# Fitting a minibinder to a bacterial nucleotidyltransferase domain

A leucine on a loop, just past the end of a helix and close to a proline, gives this site its character. The target is a bacterial polymerase beta nucleotidyltransferase domain-containing protein, and the binder is a 91-residue minibinder. Every verdict on binding below, like every structure, is computed rather than measured.

Target sequence: MRYGITVEALDSIIKTIRRQDKVKKLILFGSRAKNNFRKGSDIDIAIIADELSLSELNQIRVDLSELLLPYKVDVIDYSTISNKDIIEHINKVGVTIE

Starting binder: SAIDFDENGNQISERQLSGIGERVRAAIEAKGYSAQTVRDGFARQARVGASDLSVEEKRQLGLEFFANFRHALSVFFGFPDAEISELLRPR

This is the structural model for those sequences.
Amino acid sequence: MRYGITVEALDSIIKTIRRQDKVKKLILFGSRAKNNFRKGSDIDIAIIADELSLSELNQIRVDLSELLLPYKVDVIDYSTISNKDIIEHINKVGVTIE
Amino acid sequence: SAIDFDENGNQISERQLSGIGERVRAAIEAKGYSAQTVRDGFARQARVGASDLSVEEKRQLGLEFFANFRHALSVFFGFPDAEISELLRPR
């Protein structure tokens, strides 16, 4: 178990997101990356990809919801982040999970 | 009107599907987990039942939903199989 996430759940999340072959890198951030999480905390993942469309990102969100996980998985496209504080947070505490 | 199925492919009422969803939600929350993904899953399944799909297509999607759901309850939420069977039984 890593970051309060079972190996089975983490593997399912990674495989689901990587169904999009444009995905290059997955970075865990937020409370789980800081080791400051509760049992039900969200899983925050930044996706680094080659020109991921909004439609493709939304399909990833649908596919993740179909896993029926005990936590909410929030995904964002790193290249579209405009909030400087979020970018700094990801760069400082983000963990590459592949 | 809606046409819904249980995990065995037997036709059930909309109220029975909703009842399954509520029992599962309560059990998940009693374990301290978020039930949000499960609530969303049951909402999607209710939309399948209300859709223009054929009866057989709805049965097949219902079987797929409950097979995936049983797997999630066992693997991700840690429910024993006997308890899952009781939670998913239409009433």
């Amino acid at each position: 178990m890593r970051y309060g996430i079972t190996v089975e759940a983490l593997d399912s999340i990674i495989k689901t997101i990587r169904r999009q072959d444009k995905v290059k890198k997955l970075i865990l951030f937020g409370s789980r990356a800081k080791n400051n999480f509760r049992k039900g905390s969200d899983i925050d993942i930044a996706i680094i990809a080659d020109e991921l469309s909004l439609s493709e990102l939304n399909q990833i969100r649908v596919d993740l919801s179909e896993l029926l996980l005990p936590y909410k998985v929030d995904v964002i496209d790193y290249s579209t982040i405009s909030n400087k504080d979020i970018i700094e947070h990801i760069n400082k505490v983000g963990v590459t999970i592949e | 009107s809606a046409i819904d199925f249980d995990e065995n492919g037997n036709q059930i009422s909309e109220r029975q599907l909703s009842g399954i969803g509520e029992r599962v939600r309560a059990a998940i929350e009693a374990k301290g987990y978020s039930a949000q993904t499960v609530r969303d899953g049951f909402a999607r399944q209710a939309r399948v039942g209300a859709s223009d799909l054929s009866v057989e297509e709805k049965r097949q999607l219902g079987l797929e939903f409950f097979a995936n759901f049983r797997h999630a309850l066992s693997v991700f939420f840690g429910f024993p199989d006997a308890e899952i069977s009781e939670l998913l039984r239409p009433r």

Each trial is compared with the parent sequence, meaning the best design so far. Replacements are always in the binder and carry forward only where stated.

## Trial 1: K31R+R44V+F76V

Binder K31, in helix 1, hydrogen-bonds through its backbone to target K39. In helix 2, R44 hydrogen-bonds to target S65, and in helix 3, F76 rests against target E8, A9, L69 and P70. The combination is predicted to weaken binding. No reliable pose emerges, and the blame cannot be divided among the replacements.

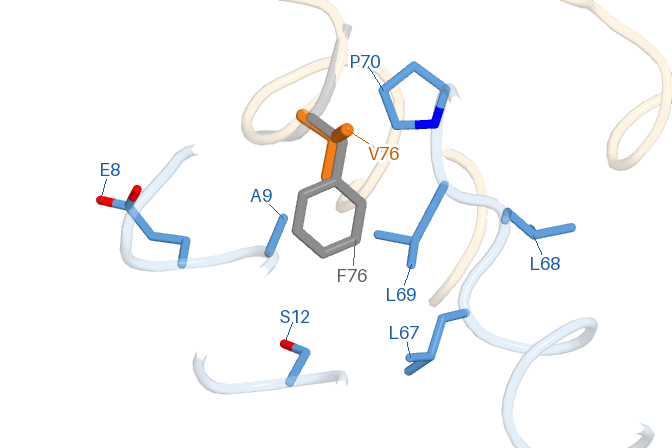
F76V overlaid on the parent's pose near target E8, A9, L69 and P70, with the old side chain gray, the new one orange and target residues blue. These views use one predicted model apiece and draw its polar contacts as dashes; the text counts only contacts that most of the models share.

## Trial 2: A72Q

Binder A72, in helix 3, only grazes target L67 and L68. Glutamine here is predicted to weaken binding. The pose is uncertain, but a longer, polar side chain plausibly fits poorly beside these leucines.

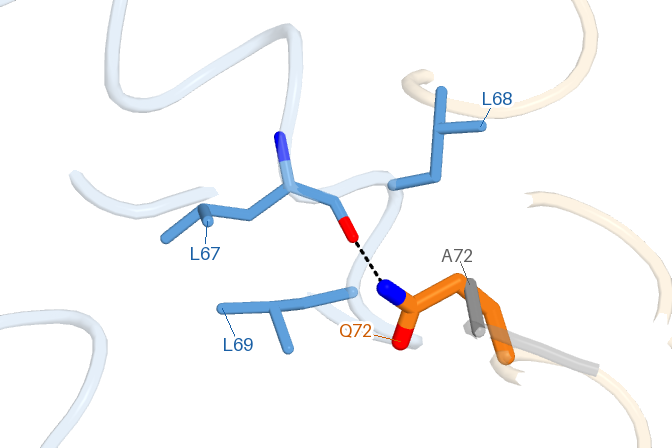
A72Q beside target L67, L68 and L69.

## Trial 3: E64R

Binder E64, in helix 3, has no consistent contact with the target. Reversing its charge is predicted to strengthen binding, so E64R joins the parent sequence.

The arginine forms a salt bridge with target E66, probably turning a like-charge repulsion into an attraction. Binder T37 and F65 gain packing against target L69 and L68 respectively, while binder N68 loses its hydrogen bond to the target E66 backbone.

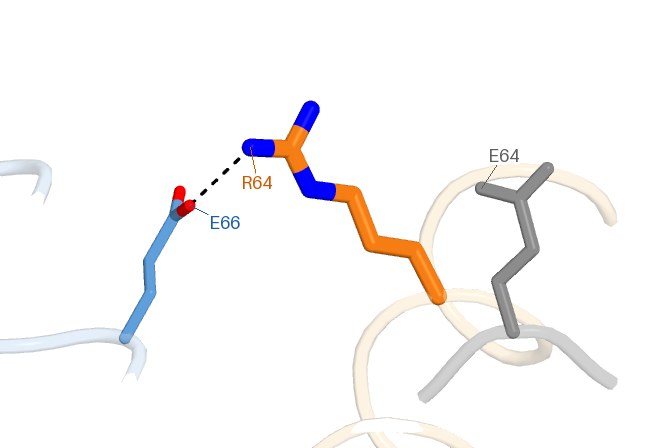
E64R with target E66.

## Trial 4: T37L

In helix 2, binder T37 lies against target L68 and L69 and hydrogen-bonds to the latter's backbone. Leucine is predicted to weaken binding sharply, and no dependable pose results. It cannot make threonine's side-chain hydrogen bond and may be too bulky this close to the loop.

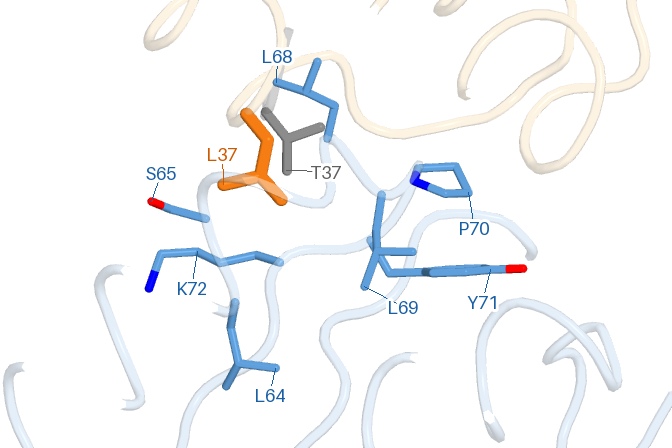
T37L among target S65, L68, L69 and P70.

## Trial 5: G41L

Binder G41, a turn further along helix 2, just brushes target L68. The prediction for leucine is much weaker binding. There is no trustworthy pose to inspect, but glycine probably leaves room that the target's leucine needs.

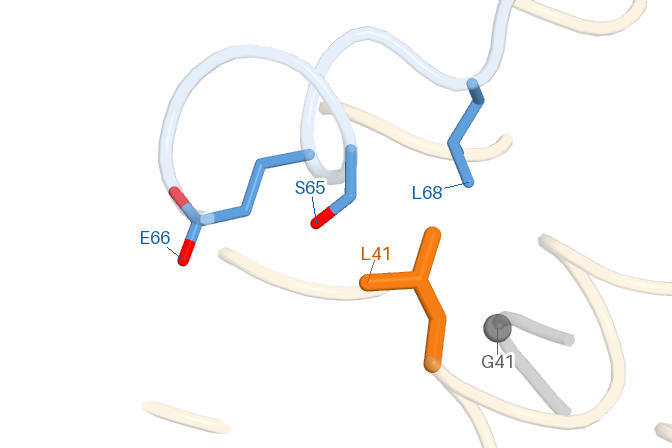
G41L near target S65, E66 and L68.

## Trial 6: V38Y

Binder V38, also in helix 2, makes marginal contact with target L68. Tyrosine is predicted to weaken binding greatly. The complex cannot be placed with confidence, perhaps because an aromatic ring overfills the space.

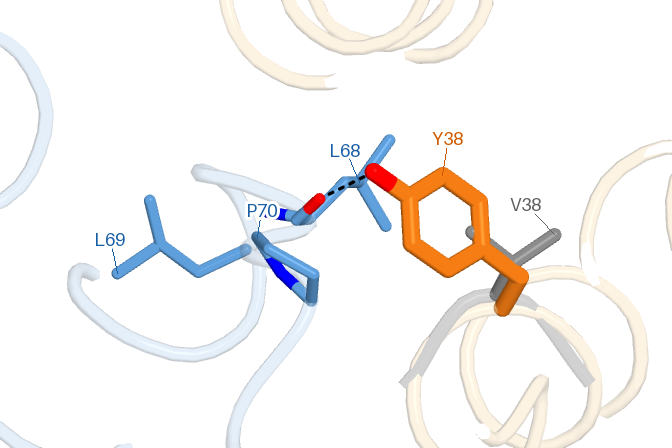
V38Y with target L68, L69 and P70.

## Trial 7: F77M

Binder F77, in helix 3, sits against target L69 and P70. Methionine is predicted to strengthen binding and is kept.

It retains only the P70 contact, but the binder's loop engages further: G32 and S34 form backbone-to-backbone hydrogen bonds with target G40 and P70 respectively, and S34 also leans on G40. Meanwhile, binder T37 lets go of target L69, and binder R44 loses its bond to the target S65 backbone. A more flexible side chain may let the binder settle differently.

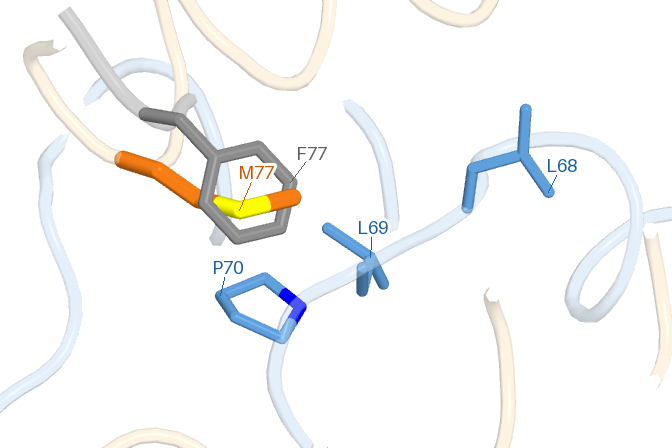
F77M beside target L68, L69 and P70.

## Trial 8: A72M

Binder A72 now rests on target L68. Lengthening it to methionine is predicted to weaken binding. The side chain additionally reaches target P70, but binder G32 loses its bond to target G40 and binder F76 leaves target S12. Since glutamine also fares worse, size is a likelier problem than polarity.

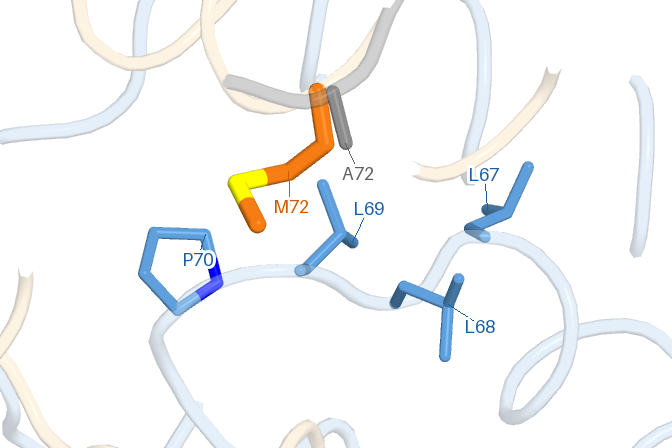
A72M near target L67, L68, L69 and P70.

## Trial 9: Y33V

Y33, in the binder's loop, lies against target K39 and P70. Valine is predicted to weaken binding severely and yields no reliable pose. Aromatic rings pack well against proline and the hydrocarbon part of lysine, a surface that valine probably cannot span.

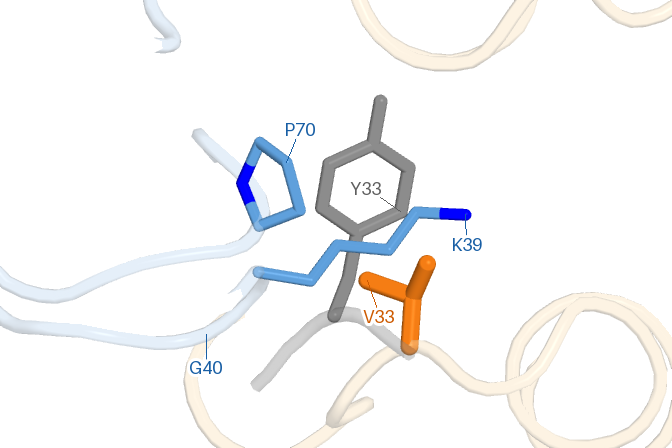
Y33V with target K39, G40 and P70.

## Trial 10: S34V

Binder loop residue S34 touches target G40 and shares a backbone hydrogen bond with target P70. Predicted binding weakens with valine. The contacts persist, so they do not explain the result; a β-branched residue may suit the loop's shape less well.

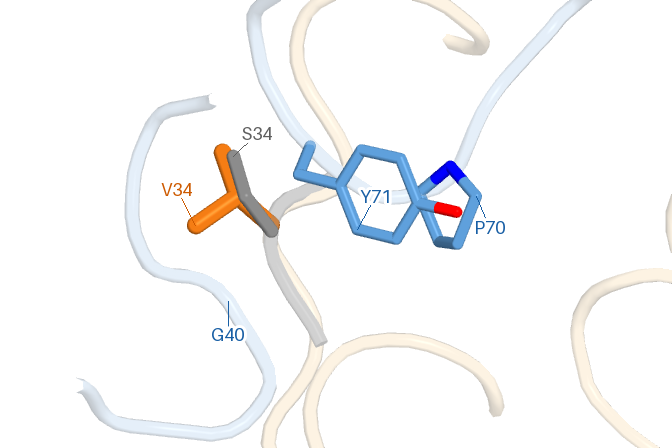
S34V beside target G40, P70 and Y71.

## Trial 11: K31R+V38L+F76H

The backbone of binder K31 bonds to target K39, binder V38 skims target L68, and binder F76 covers target E8, A9, S12 and L69. Together, the replacements are predicted to weaken binding by a wide margin. Without a credible pose, this trial cannot single out a cause.

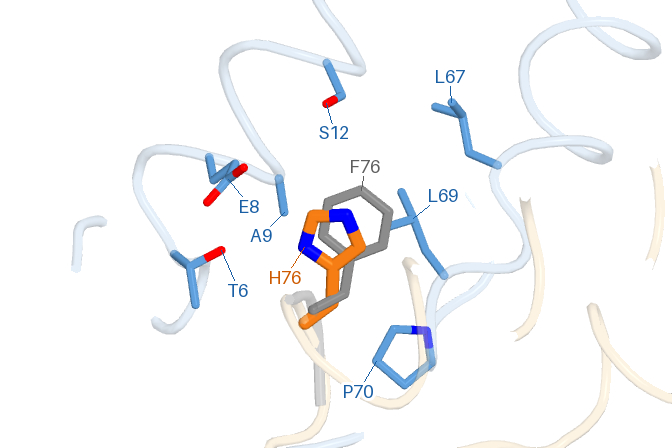
F76H near target E8, A9, S12 and L69.

## Trial 12: F69L

Binder F69, in helix 3, presses against target L68. Leucine is predicted to strengthen binding, and the parent sequence takes it on. The contact survives, and binder V38 now packs properly against target L68 too, suggesting that a smaller hydrophobic residue lets the helices close around it.

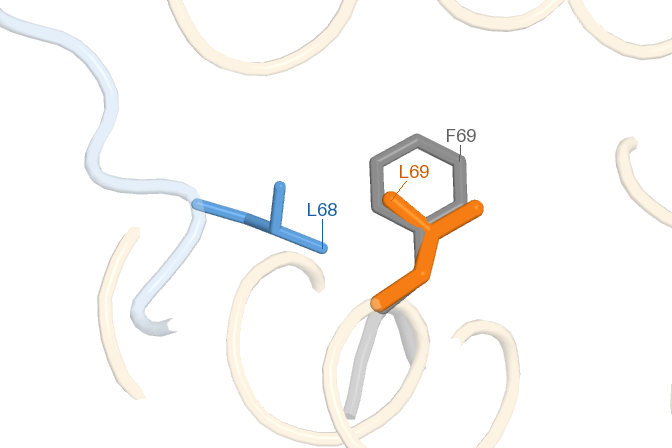
F69L with target L68.

## Trial 13: F65Y+A72M+F76M

In helix 3, binder F65 and A72 contact target L68, while binder F76 spans target E8, A9, S12, L69 and P70. This set is predicted to weaken binding substantially.

Binder Y65 keeps its contact, M72 adds target P70, and M76 gives up target S12. A72M is unfavorable alone and may contribute, but these modest contact changes do not account for so large a drop.

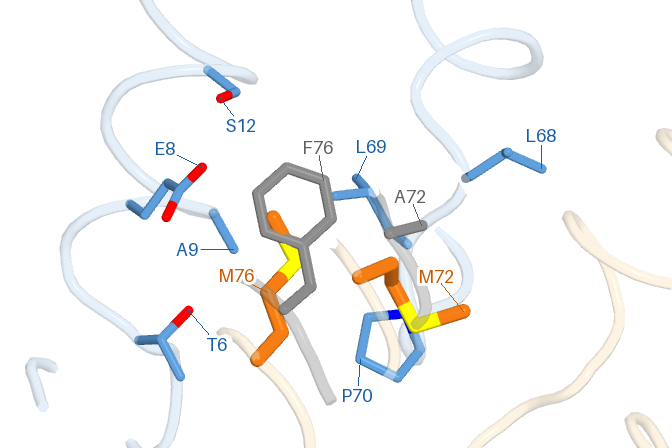
F76M and A72M near target E8, A9, L68, L69 and P70.

## Trial 14: M77P

Binder M77 rests on target P70. Proline here is predicted to weaken binding drastically. It touches target T6 instead, and binder F76 comes away from target E8, A9 and L69. Lacking a backbone NH, proline probably distorts this part of helix 3.

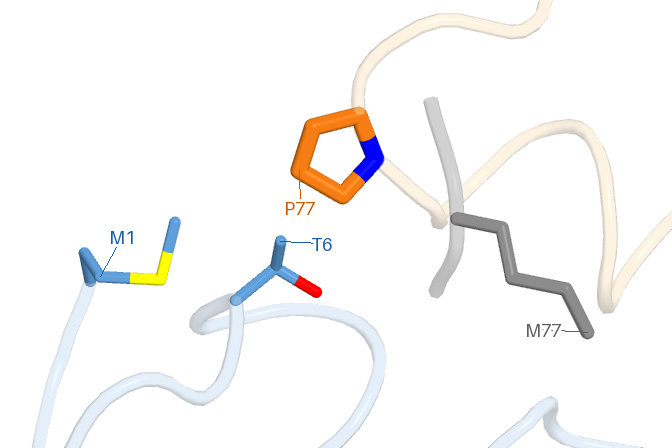
M77P near target M1 and T6, with the old binder overlaid on the new pose.

## Trial 15: V38L

Binder V38 now sits against target L68. The change to leucine is predicted to weaken binding. The contact remains and offers no explanation, though the tyrosine result also suggests that space is limited here.

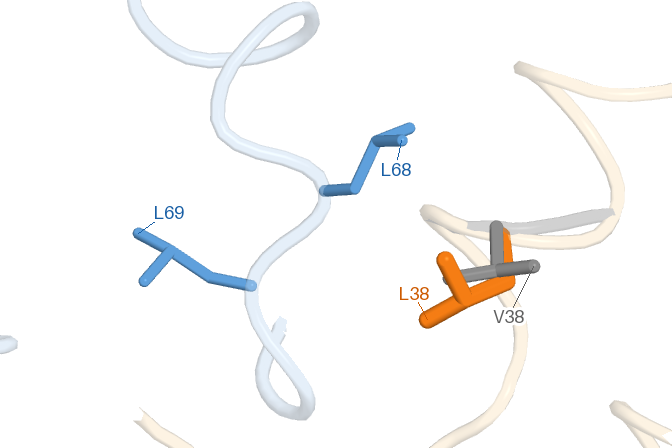
V38L beside target L68 and L69.

## Trial 16: K31A+F76A+M77S

Binder K31 bonds through its backbone to target K39, F76 covers target E8, A9, S12, L69 and P70, and M77 touches target P70. Shrinking all three is predicted to strengthen binding, and the set is carried forward.

Binder A31 keeps the backbone bond, A76 retains only target P70, and S77 hardly reaches it. Binder A72 shifts from target L68 to L69, and the binder V75 backbone gains a hydrogen bond to target T6. Less bulk may let helix 3 seat better, although this trial isolates none of the replacements.

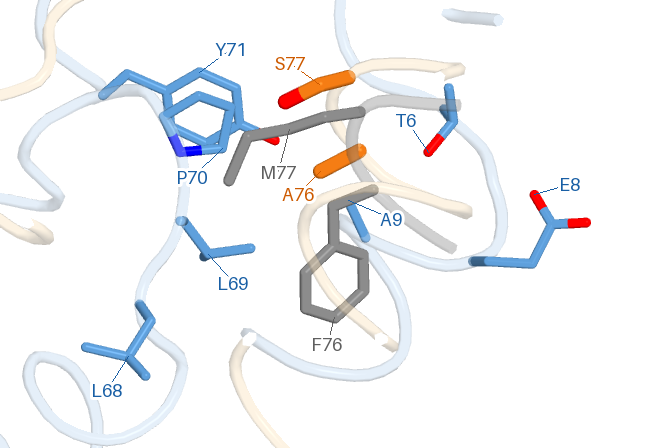
F76A and M77S near target T6, E8, A9, L69 and P70.

## Trial 17: A76F

Binder A76 contacts target P70. Restoring phenylalanine is predicted to weaken binding.

The ring regains target E8, A9, S12 and L69, but binder A72 slides back to target L68. Binder V75 loses its bond to target T6, and binder N68 loses the bond to the target E66 backbone that is present again in the parent sequence. Alanine itself therefore helps in this background, probably by allowing those hydrogen bonds.

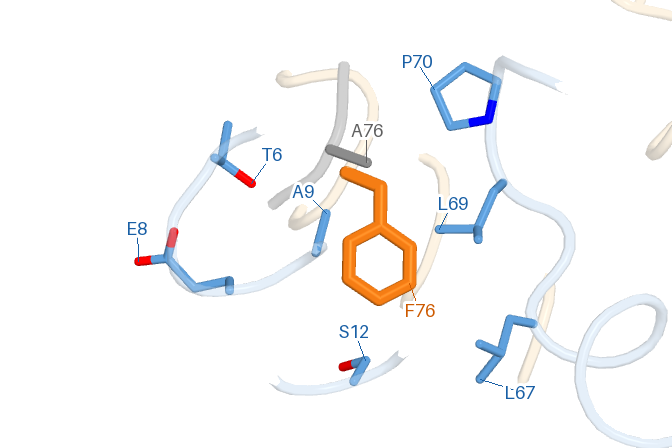
A76F among target T6, E8, A9, S12, L69 and P70.

## The best design and what the target wants

The best design comes from trial 16 and carries K31A+E64R+F69L+F76A+F77S relative to the start. It is predicted to bind far more strongly, with a confidently modelled interface.

Final binder: SAIDFDENGNQISERQLSGIGERVRAAIEAAGYSAQTVRDGFARQARVGASDLSVEEKRQLGLRFFANLRHALSVASGFPDAEISELLRPR

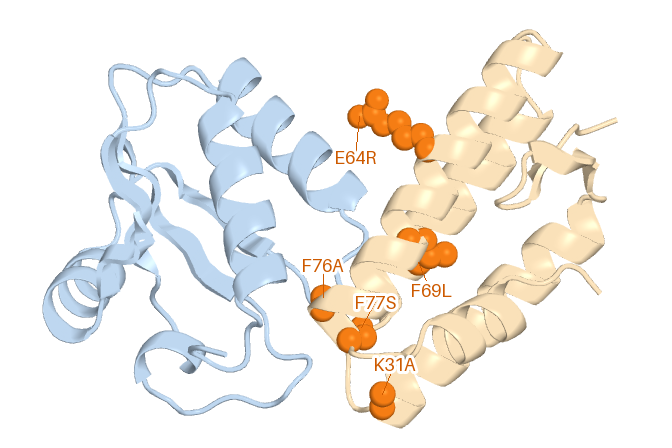
The final complex, with the target pale blue, the binder pale orange and side chains that differ from the start as orange spheres.

The predictions favor a snug, mostly hydrophobic pocket around target L68, built from binder T37, V38, F65 and L69, with G41 and A72 staying small nearby. In and beside the binder's loop, they favor an aromatic Y33 against target K39 and P70, and backbone hydrogen bonds from A31, G32 and S34 to target K39, G40 and P70.

Along helix 3, they prefer alanine to phenylalanine at binder position 76, with binder N68 and V75 hydrogen-bonding to target E66 and T6. Position 77 needs no aromatic ring. Arginine is preferred to glutamate at position 64, although its salt bridge is not among the final contacts.

The changes they disfavor are extra bulk at binder positions 37, 38, 41 and 72, valine at 33 or 34, and proline at 77. On this target, a side chain that touches more residues can still weaken predicted binding, so check which hydrogen bonds it costs elsewhere.